The target was a putative restriction endonuclease domain-containing protein from Thermus: MFGVRSRSQGLEELREKAAWYLANGVRLVVLLDPYLHRVEVFRPGGVEGHQGPERVPLDPELPGFVLETRGLFLP

The starting binder was this nanobody, numbered sequentially along its chain: EVQVVESGGGLVQPGGSLRLSCAASGFDSSFRTLLTAWYRQAPGNQHERVAIILSDGSTNYPDSVKGRFTISRDNAKNTGYLQMNSLKSEDTAVYYCARLVLHRELIIILDYWGQGTQVTVSS

Computed backbone of the complex, before any changes:
């Protein structure tokens, strides 16, 4: 039980890392949650959540590109 | 710090060639590049994507540059390239590299719309 990092501890560390990237000039970070099949899109203006396999537009940071998340969750 | 730097721009005559580079730094082999894209912007215009290469090697180009521009990558050097041949005056623009990288469960966009590399094709 103990000695293995929990999913919630791992996700919080990832959210902290995403915030660190934004503070260091990165304009967009996508957090992938393979357990809940959810993505969180971090921008300087806030965090946006998407559920399940979903197409996520990356405008304006990468104009005209849509991230296909389905393949990112598969084994 | 994780970043990309464009280089290789310059002044050329019509019909000439240039090779742009997109070097990434601040990350190691635990980072995986999902895509590299090149955009350009001429004064008064919106950004135009001129090339994209995905992790599976597939590429896409708009008709305006198809057959003249070739995107490639060198994963060992962590660098992407845009080979531009048969350059025309309408290719004059600032060229920007964008890269999408995966590290663990984070996808990070690396882009640099602030500087880019100037390509000038003058007759």
């Amino acid at each position: 039980m103990f000695g293995v990092r929990s999913r919630s501890q791992g996700l919080e560390e990832l959210r902290e890392k995403a915030a660190w990237y934004l503070a260091n000039g990165v304009r967009l970070v996508v957090l992938l949650d393979p357990y809940l099949h959810r993505v969180e899109v971090f921008r300087p203006g806030g965090v946006e959540g998407h559920q399940g396999p979903e197409r996520v537009p990356l405008d304006p940071e990468l104009p005209g590109f849509v991230l296909e998340t389905r393949g990112l969750f598969l084994p | 710090e994780v970043q990309v730097v464009e280089s290789g721009g310059g002044l050329v005559q019509p019909g000439g060639s240039l090779r742009l580079s997109c070097a990434a730094s601040g990350f190691d082999s635990s980072f995986r590049t999902l895509l590299t894209a090149w955009y350009r912007q001429a004064p008064g215009n919106q950004h135009e994507r001129v090339a994209i290469i995905l992790s599976d090697g597939s590429t896409n180009y708009p008709d305006s540059v198809k057959g003249r521009f070739t995107i490639s990558r060198d994963n060992a050097k962590n660098t992407g390239y845009l080979q531009m041949n048969s350059l025309k005056s309408e290719d004059t623009a600032v060229y920007y590299c964008a890269r999408l990288v995966l590290h663990r469960e984070l996808i990070i966009i690396l882009d640099y719309w602030g500087q880019g590399t100037q390509v000038t094709v003058s007759s």

Every structure described here, and every gain, loss or tie, was computed rather than measured.

The first design changed the binder's CDR3 loop with I109N and ranked about level with the start, which remained the running best. Isoleucine had rested against target L28, E61 and L62. Asparagine held only L28, but kept the backbone hydrogen bond to it. Binder W113 lost target P63, while binder L100 picked up target L62 and F65, perhaps offsetting the losses.

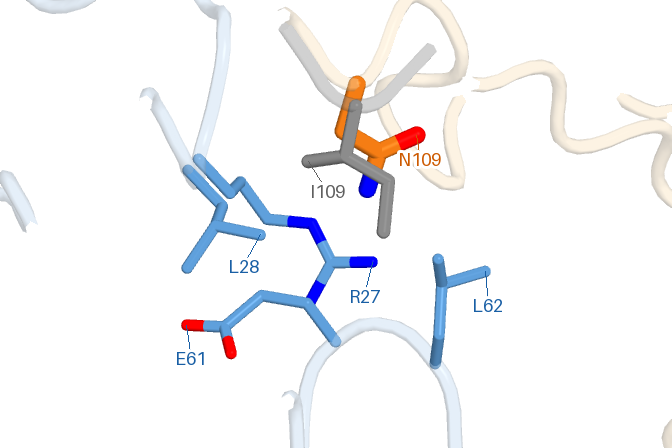
I109N is shown with the old side chain in gray, the new one in orange, and target R27, L28, E61 and L62 in blue. Throughout, dashed lines are the polar contacts of just the one model drawn; only those that persist from model to model count as bonds in the text.

L106D+I107G ranked far lower than the running best. Binder L106 had nestled among target L14, K17, Y21, V29 and L31, while binder I107 touched target L32 and L67 and made a backbone hydrogen bond with V30. The variant could not be placed reliably. A charge in greasy surroundings and a floppy glycine were both plausible culprits.

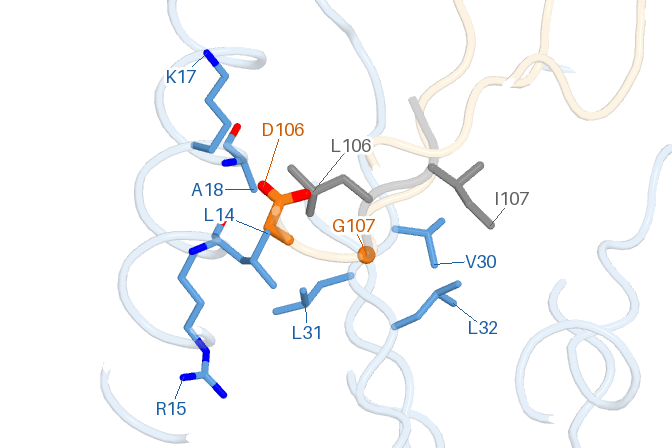
L106D+I107G is overlaid on the earlier pose, near target L14, K17, V30 and L32.

With I107W+I108V, the design also ranked far lower, and its position on the target was uncertain. Tryptophan may have been too bulky for the spot beside target L32 and L67, or valine too short to preserve binder I108's contacts with target Y21 and V26.

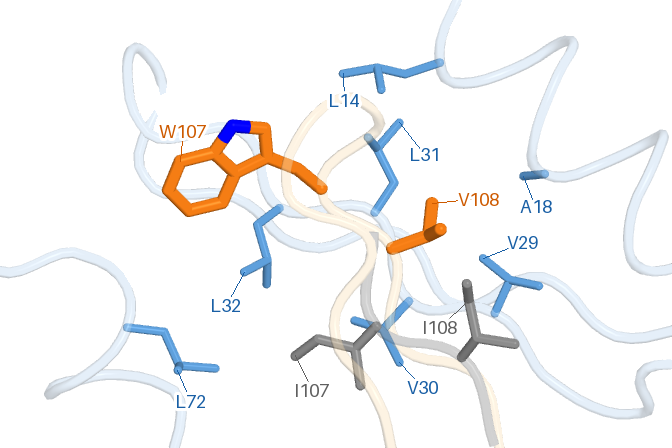
I107W+I108V is laid onto the earlier pose, beside target V29, V30, L31 and L32.

E105F ranked higher and became the running best. Like the glutamate before it, phenylalanine touched target L14 and L32 and shared a backbone hydrogen bond with L32, but it also reached target P34. An aromatic ring probably suited this leucine and proline surface better than a negative charge had.

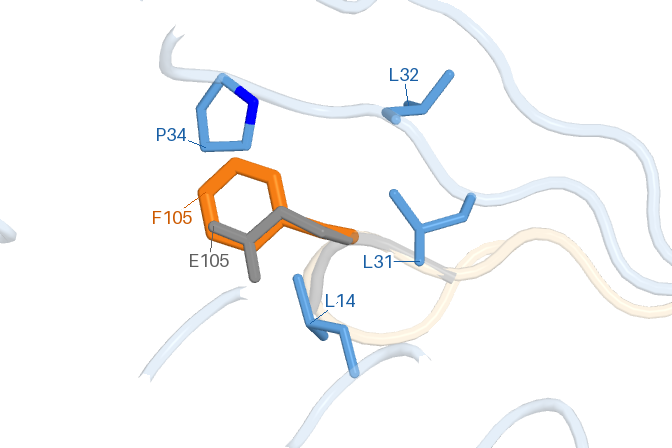
E105F appears with target L14, L31, L32 and P34.

Next came L35F+L106Y, which ranked far lower. Binder L35, in CDR1, had leaned on target L62 and F65, and binder L106 had occupied the patch around target Y21. Either larger ring might have crowded its site, though there was no dependable model of the complex to check.

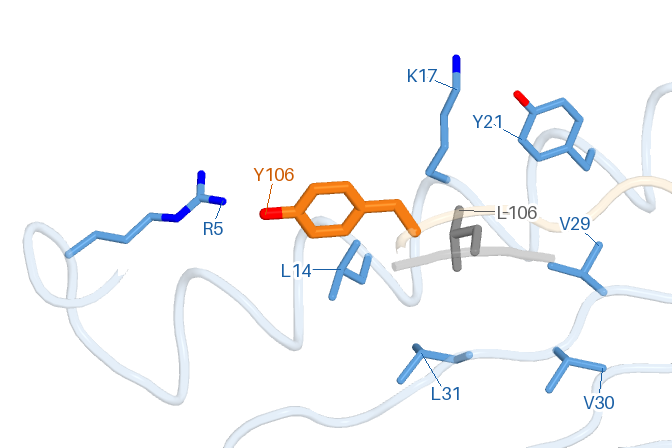
L106Y is superimposed on the earlier pose, among target L14, K17, Y21, V29 and L31.

The pair H103R+D111E ranked far lower too. Binder H103 had only grazed target Y21, whereas binder D111 had formed a salt bridge with target R27. Glutamate keeps that charge on a longer arm, and arginine adds a positive one. With no reliable pose, the drop could not be assigned to either change.

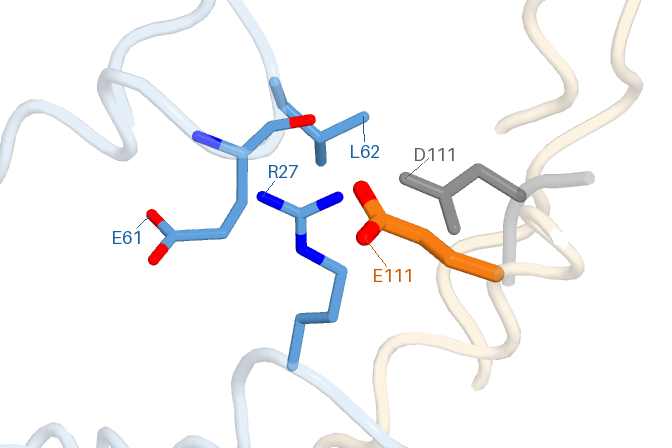
D111E is shown with target R27, E61 and L62.

I107L+I108M roughly tied with the running best and was not kept, although the pose moved. Binder residue 107 switched its backbone hydrogen bond from target V30 to L32, and binder I109 took over V30, suggesting that the strand had slid by two residues. Where binder I108 had touched target Y21 and V26, methionine spread across L14, K17, A18, Y21, V29 and L31. Against those gains, binder F105 lost target L14 and its hydrogen bond to L32.

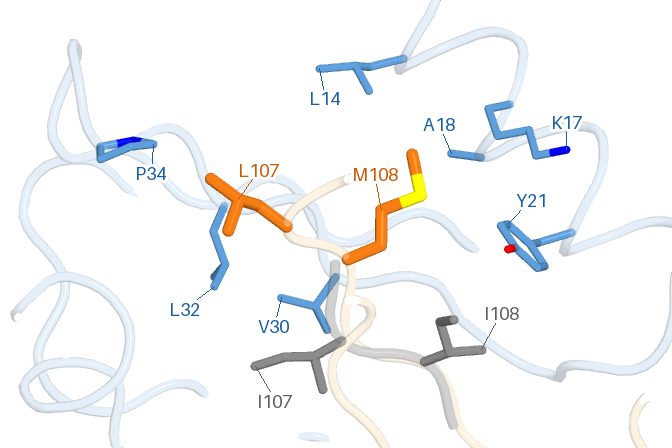
I107L+I108M is shown near target L14, K17, Y21, L32 and P34, with the old binder laid onto the new pose.

I107L+D111L ranked higher, and both changes were carried forward. The pose shifted in a similar way: binder L107 paired with the backbone of target L32 and touched P34, binder I109 paired with target V30, and binder F105 let go of target L14, P34 and the L32 backbone. Binder residue 111 traded its salt bridge for backbone hydrogen bonds with target R27 and L28, and lay against both, along with E61 and L62. Leucine there may have anchored the shifted strand, though neither change was tested alone.

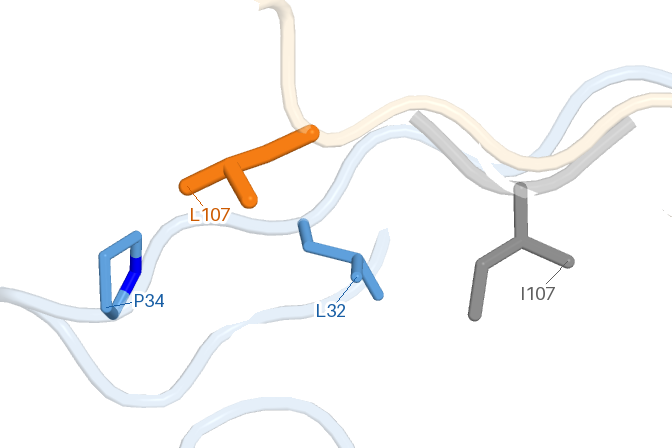
I107L appears beside target L32 and P34, with the old binder overlaid on the new pose.

L107M left the ranking about where it was, so leucine stayed. Methionine preserved the backbone hydrogen bond with target L32 and leaned on that residue instead of P34. One hydrophobic contact seemed about as useful as the other.

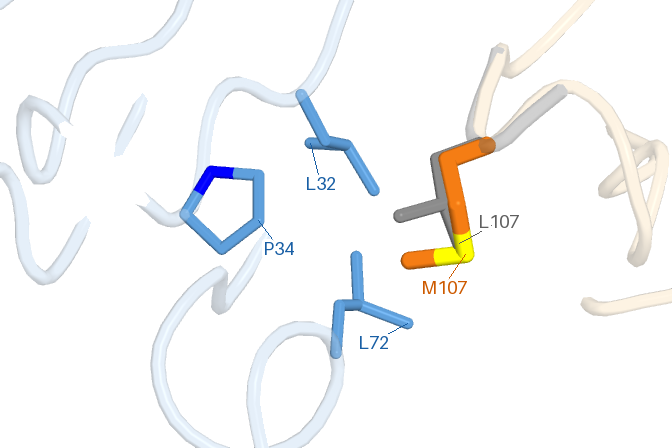
L107M is drawn with target L32, P34 and L72.

The design carrying I108L+L110K ranked lower. Binder residue 108 added target K17 and V29 to its contacts with Y21 and L31, and binder I109 swapped target L67 for L72. Lysine at 110 met the same target Y21, V26 and V29 as leucine had. Holding a charge against that nonpolar patch was a likely cost, but the two changes were not separated.

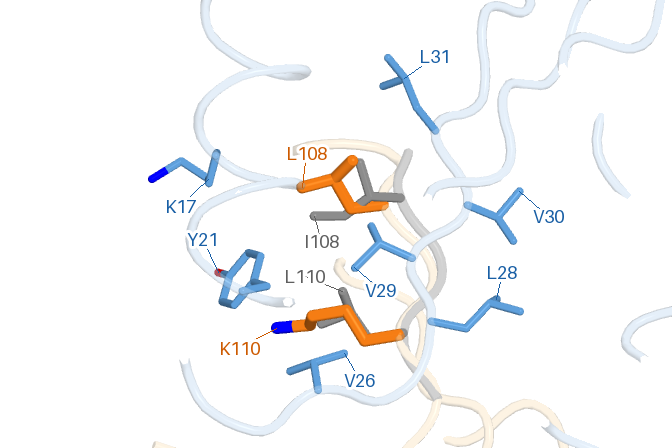
I108L+L110K is shown among target K17, Y21, V26, V29 and L31.

D28T, in the binder's CDR1, made no real difference to the ranking and was set aside. Neither aspartate nor threonine had a lasting contact with the target.

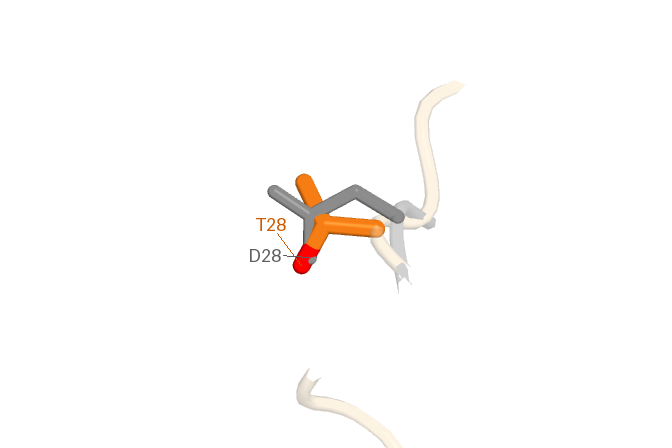
D28T is shown with no target residue near enough to draw.

F31A+I108L came out lower than the running best. Alanine removed binder F31's faint touch on target Y21, while leucine at 108 kept target Y21 and L31 and added K17. These contacts did not explain the decline, although the lost ring may have supported the binder's own loops.

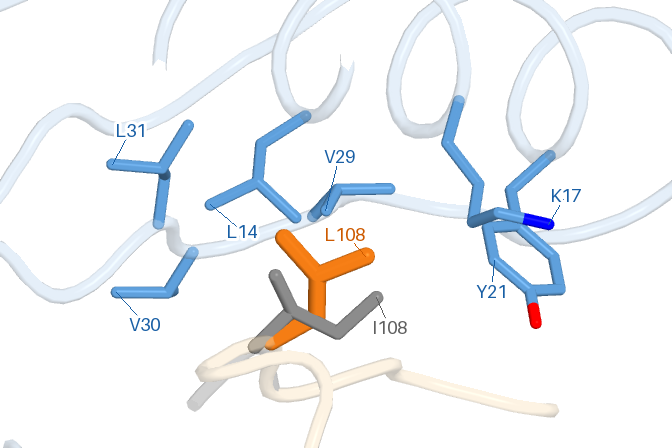
I108L appears with target L14, K17, Y21, V29, V30 and L31.

Combining H103L+L111W sent the ranking far lower. Leucine at 103 brushed target Y21, where histidine had made no steady contact. Tryptophan at 111 kept the backbone hydrogen bonds but no longer lay against target R27. Binder framework residue Y39 lost target L62 and P63 and moved its hydrogen bond to the E61 backbone. The bulky ring may have disturbed this corner, at a cost that new contacts from binder L54 and L100 did not repay.

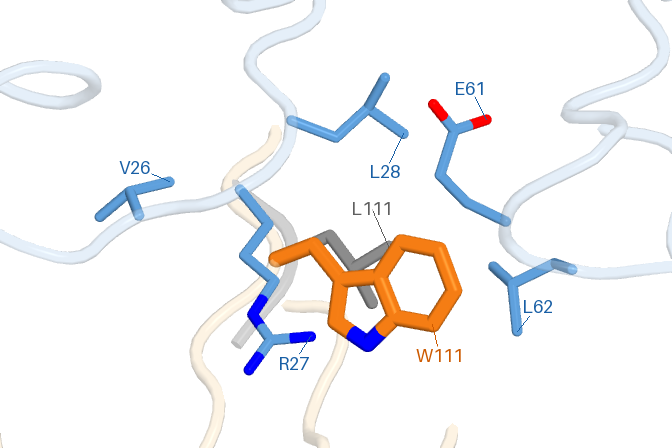
L111W is drawn beside target V26, R27, L28, E61 and L62.

H103D ranked on a par with the running best and was not adopted. Neither side chain engaged the target consistently, so the new charge had no evident partner.

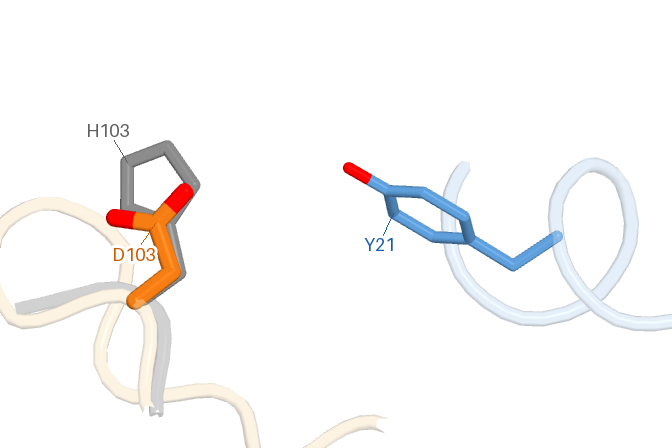
H103D is shown with target Y21.

L106D+I108L ranked higher and took over as the running best. Binder L106 had touched target L14 and K17, and aspartate kept L14 while forming a salt bridge with K17. Leucine at 108 extended its reach from target Y21 and L31 to K17 and V29.

Both changes had appeared in lower-ranking designs with other partners, so neither earned sole credit. Since the earlier L106D design, however, the pose shift had moved residue 106 from the middle of the hydrophobic patch to its rim, where a charge was probably easier to accommodate.

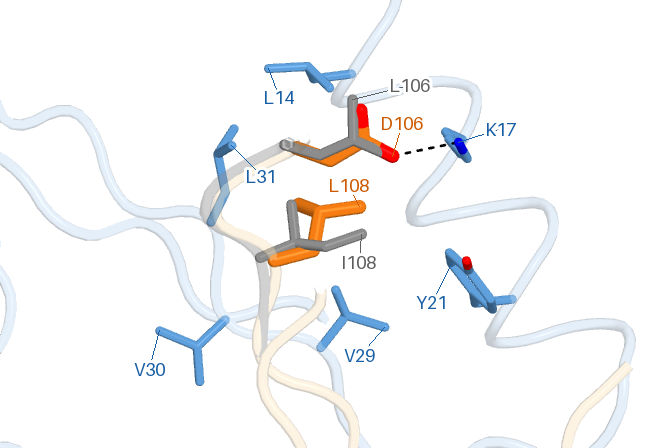
L106D+I108L appears among target L14, K17, Y21, V29 and L31.

On this new background, H103D again ranked about the same and was left out. Histidine skimmed target Y21, and aspartate skimmed both Y21 and K17 without forming a salt bridge.

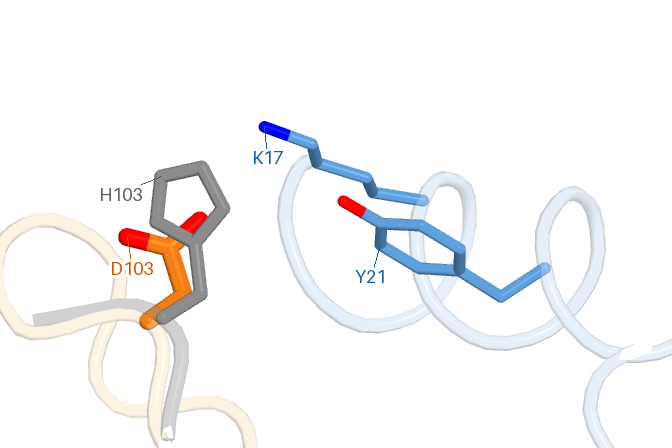
H103D is drawn near target K17 and Y21.

T36I+N60E, in the binder's CDR1 and CDR2, scarcely moved the ranking, and the running best stood. Neither position held a steady contact with the target before or after.

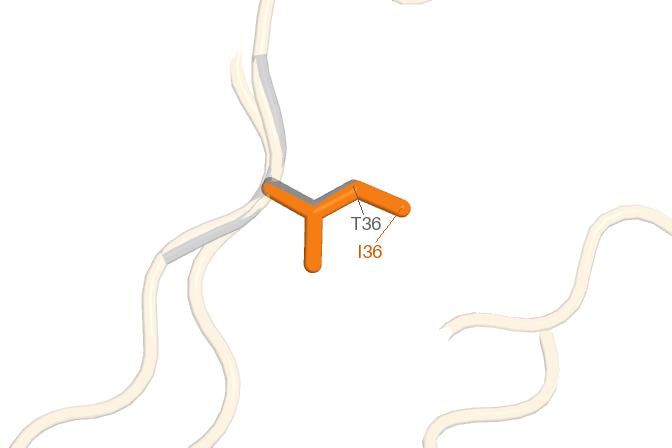
T36I is shown with no target residue within drawing range.

N60E alone likewise ranked about even and was not kept. Glutamate, like asparagine, found no regular partner on the target.

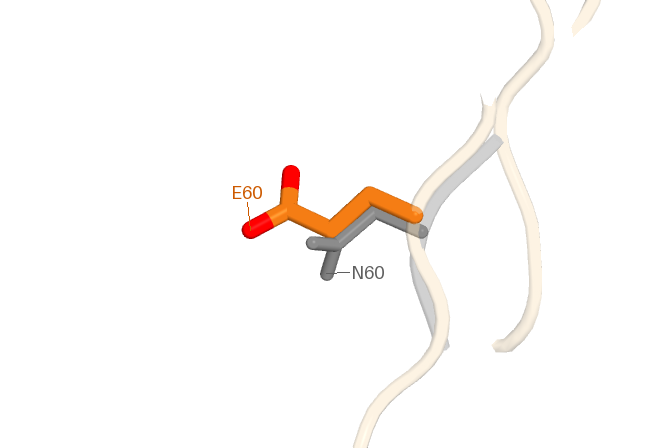
N60E appears without any target residue close enough to include.

The best design overall carried E105F+L106D+I107L+I108L+D111L, ranked far higher than the start and had a confidently predicted interface: EVQVVESGGGLVQPGGSLRLSCAASGFDSSFRTLLTAWYRQAPGNQHERVAIILSDGSTNYPDSVKGRFTISRDNAKNTGYLQMNSLKSEDTAVYYCARLVLHRFDLLILLYWGQGTQVTVSS

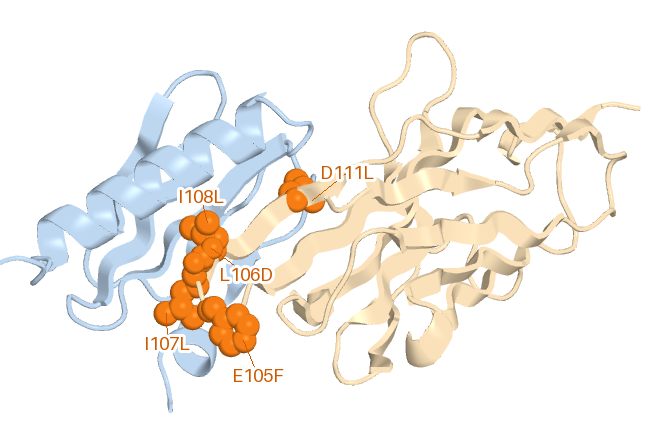
The whole final complex is shown with the target in pale blue, the binder in pale orange and the side chains that differ from the start as orange spheres.

Against this target, the predictions favored a CDR3 lying alongside a target strand, with backbone hydrogen bonds from binder 107 to target L32, 109 to V30, and 111 to R27 and L28. Medium-sized hydrophobic side chains suited both faces of that stretch. On one were leucine or methionine at 107, isoleucine at 109 and leucine at 111. On the other, leucines at 108 and 110 covered the patch around target Y21 and V29, with aspartate at 106 meeting target K17 at the rim.

A second area supported the strand, with binder L35, I52 and L100 supplying aliphatic contacts to the target loop bearing L58, L62 and F65. Binder Y39 and W113 added aromatic surface and hydrogen bonds to the backbone of target P63 and E61, respectively. The changes tried alone at binder 28, 60 and 103 mattered little.

The predictions disfavored designs with large aromatics at binder 35, 106, 107 or 111, glycine at 107, lysine at 110 or alanine at 31. Each of those warnings came from paired changes, some in the earlier pose, so a side chain is best judged by where the current pose puts it.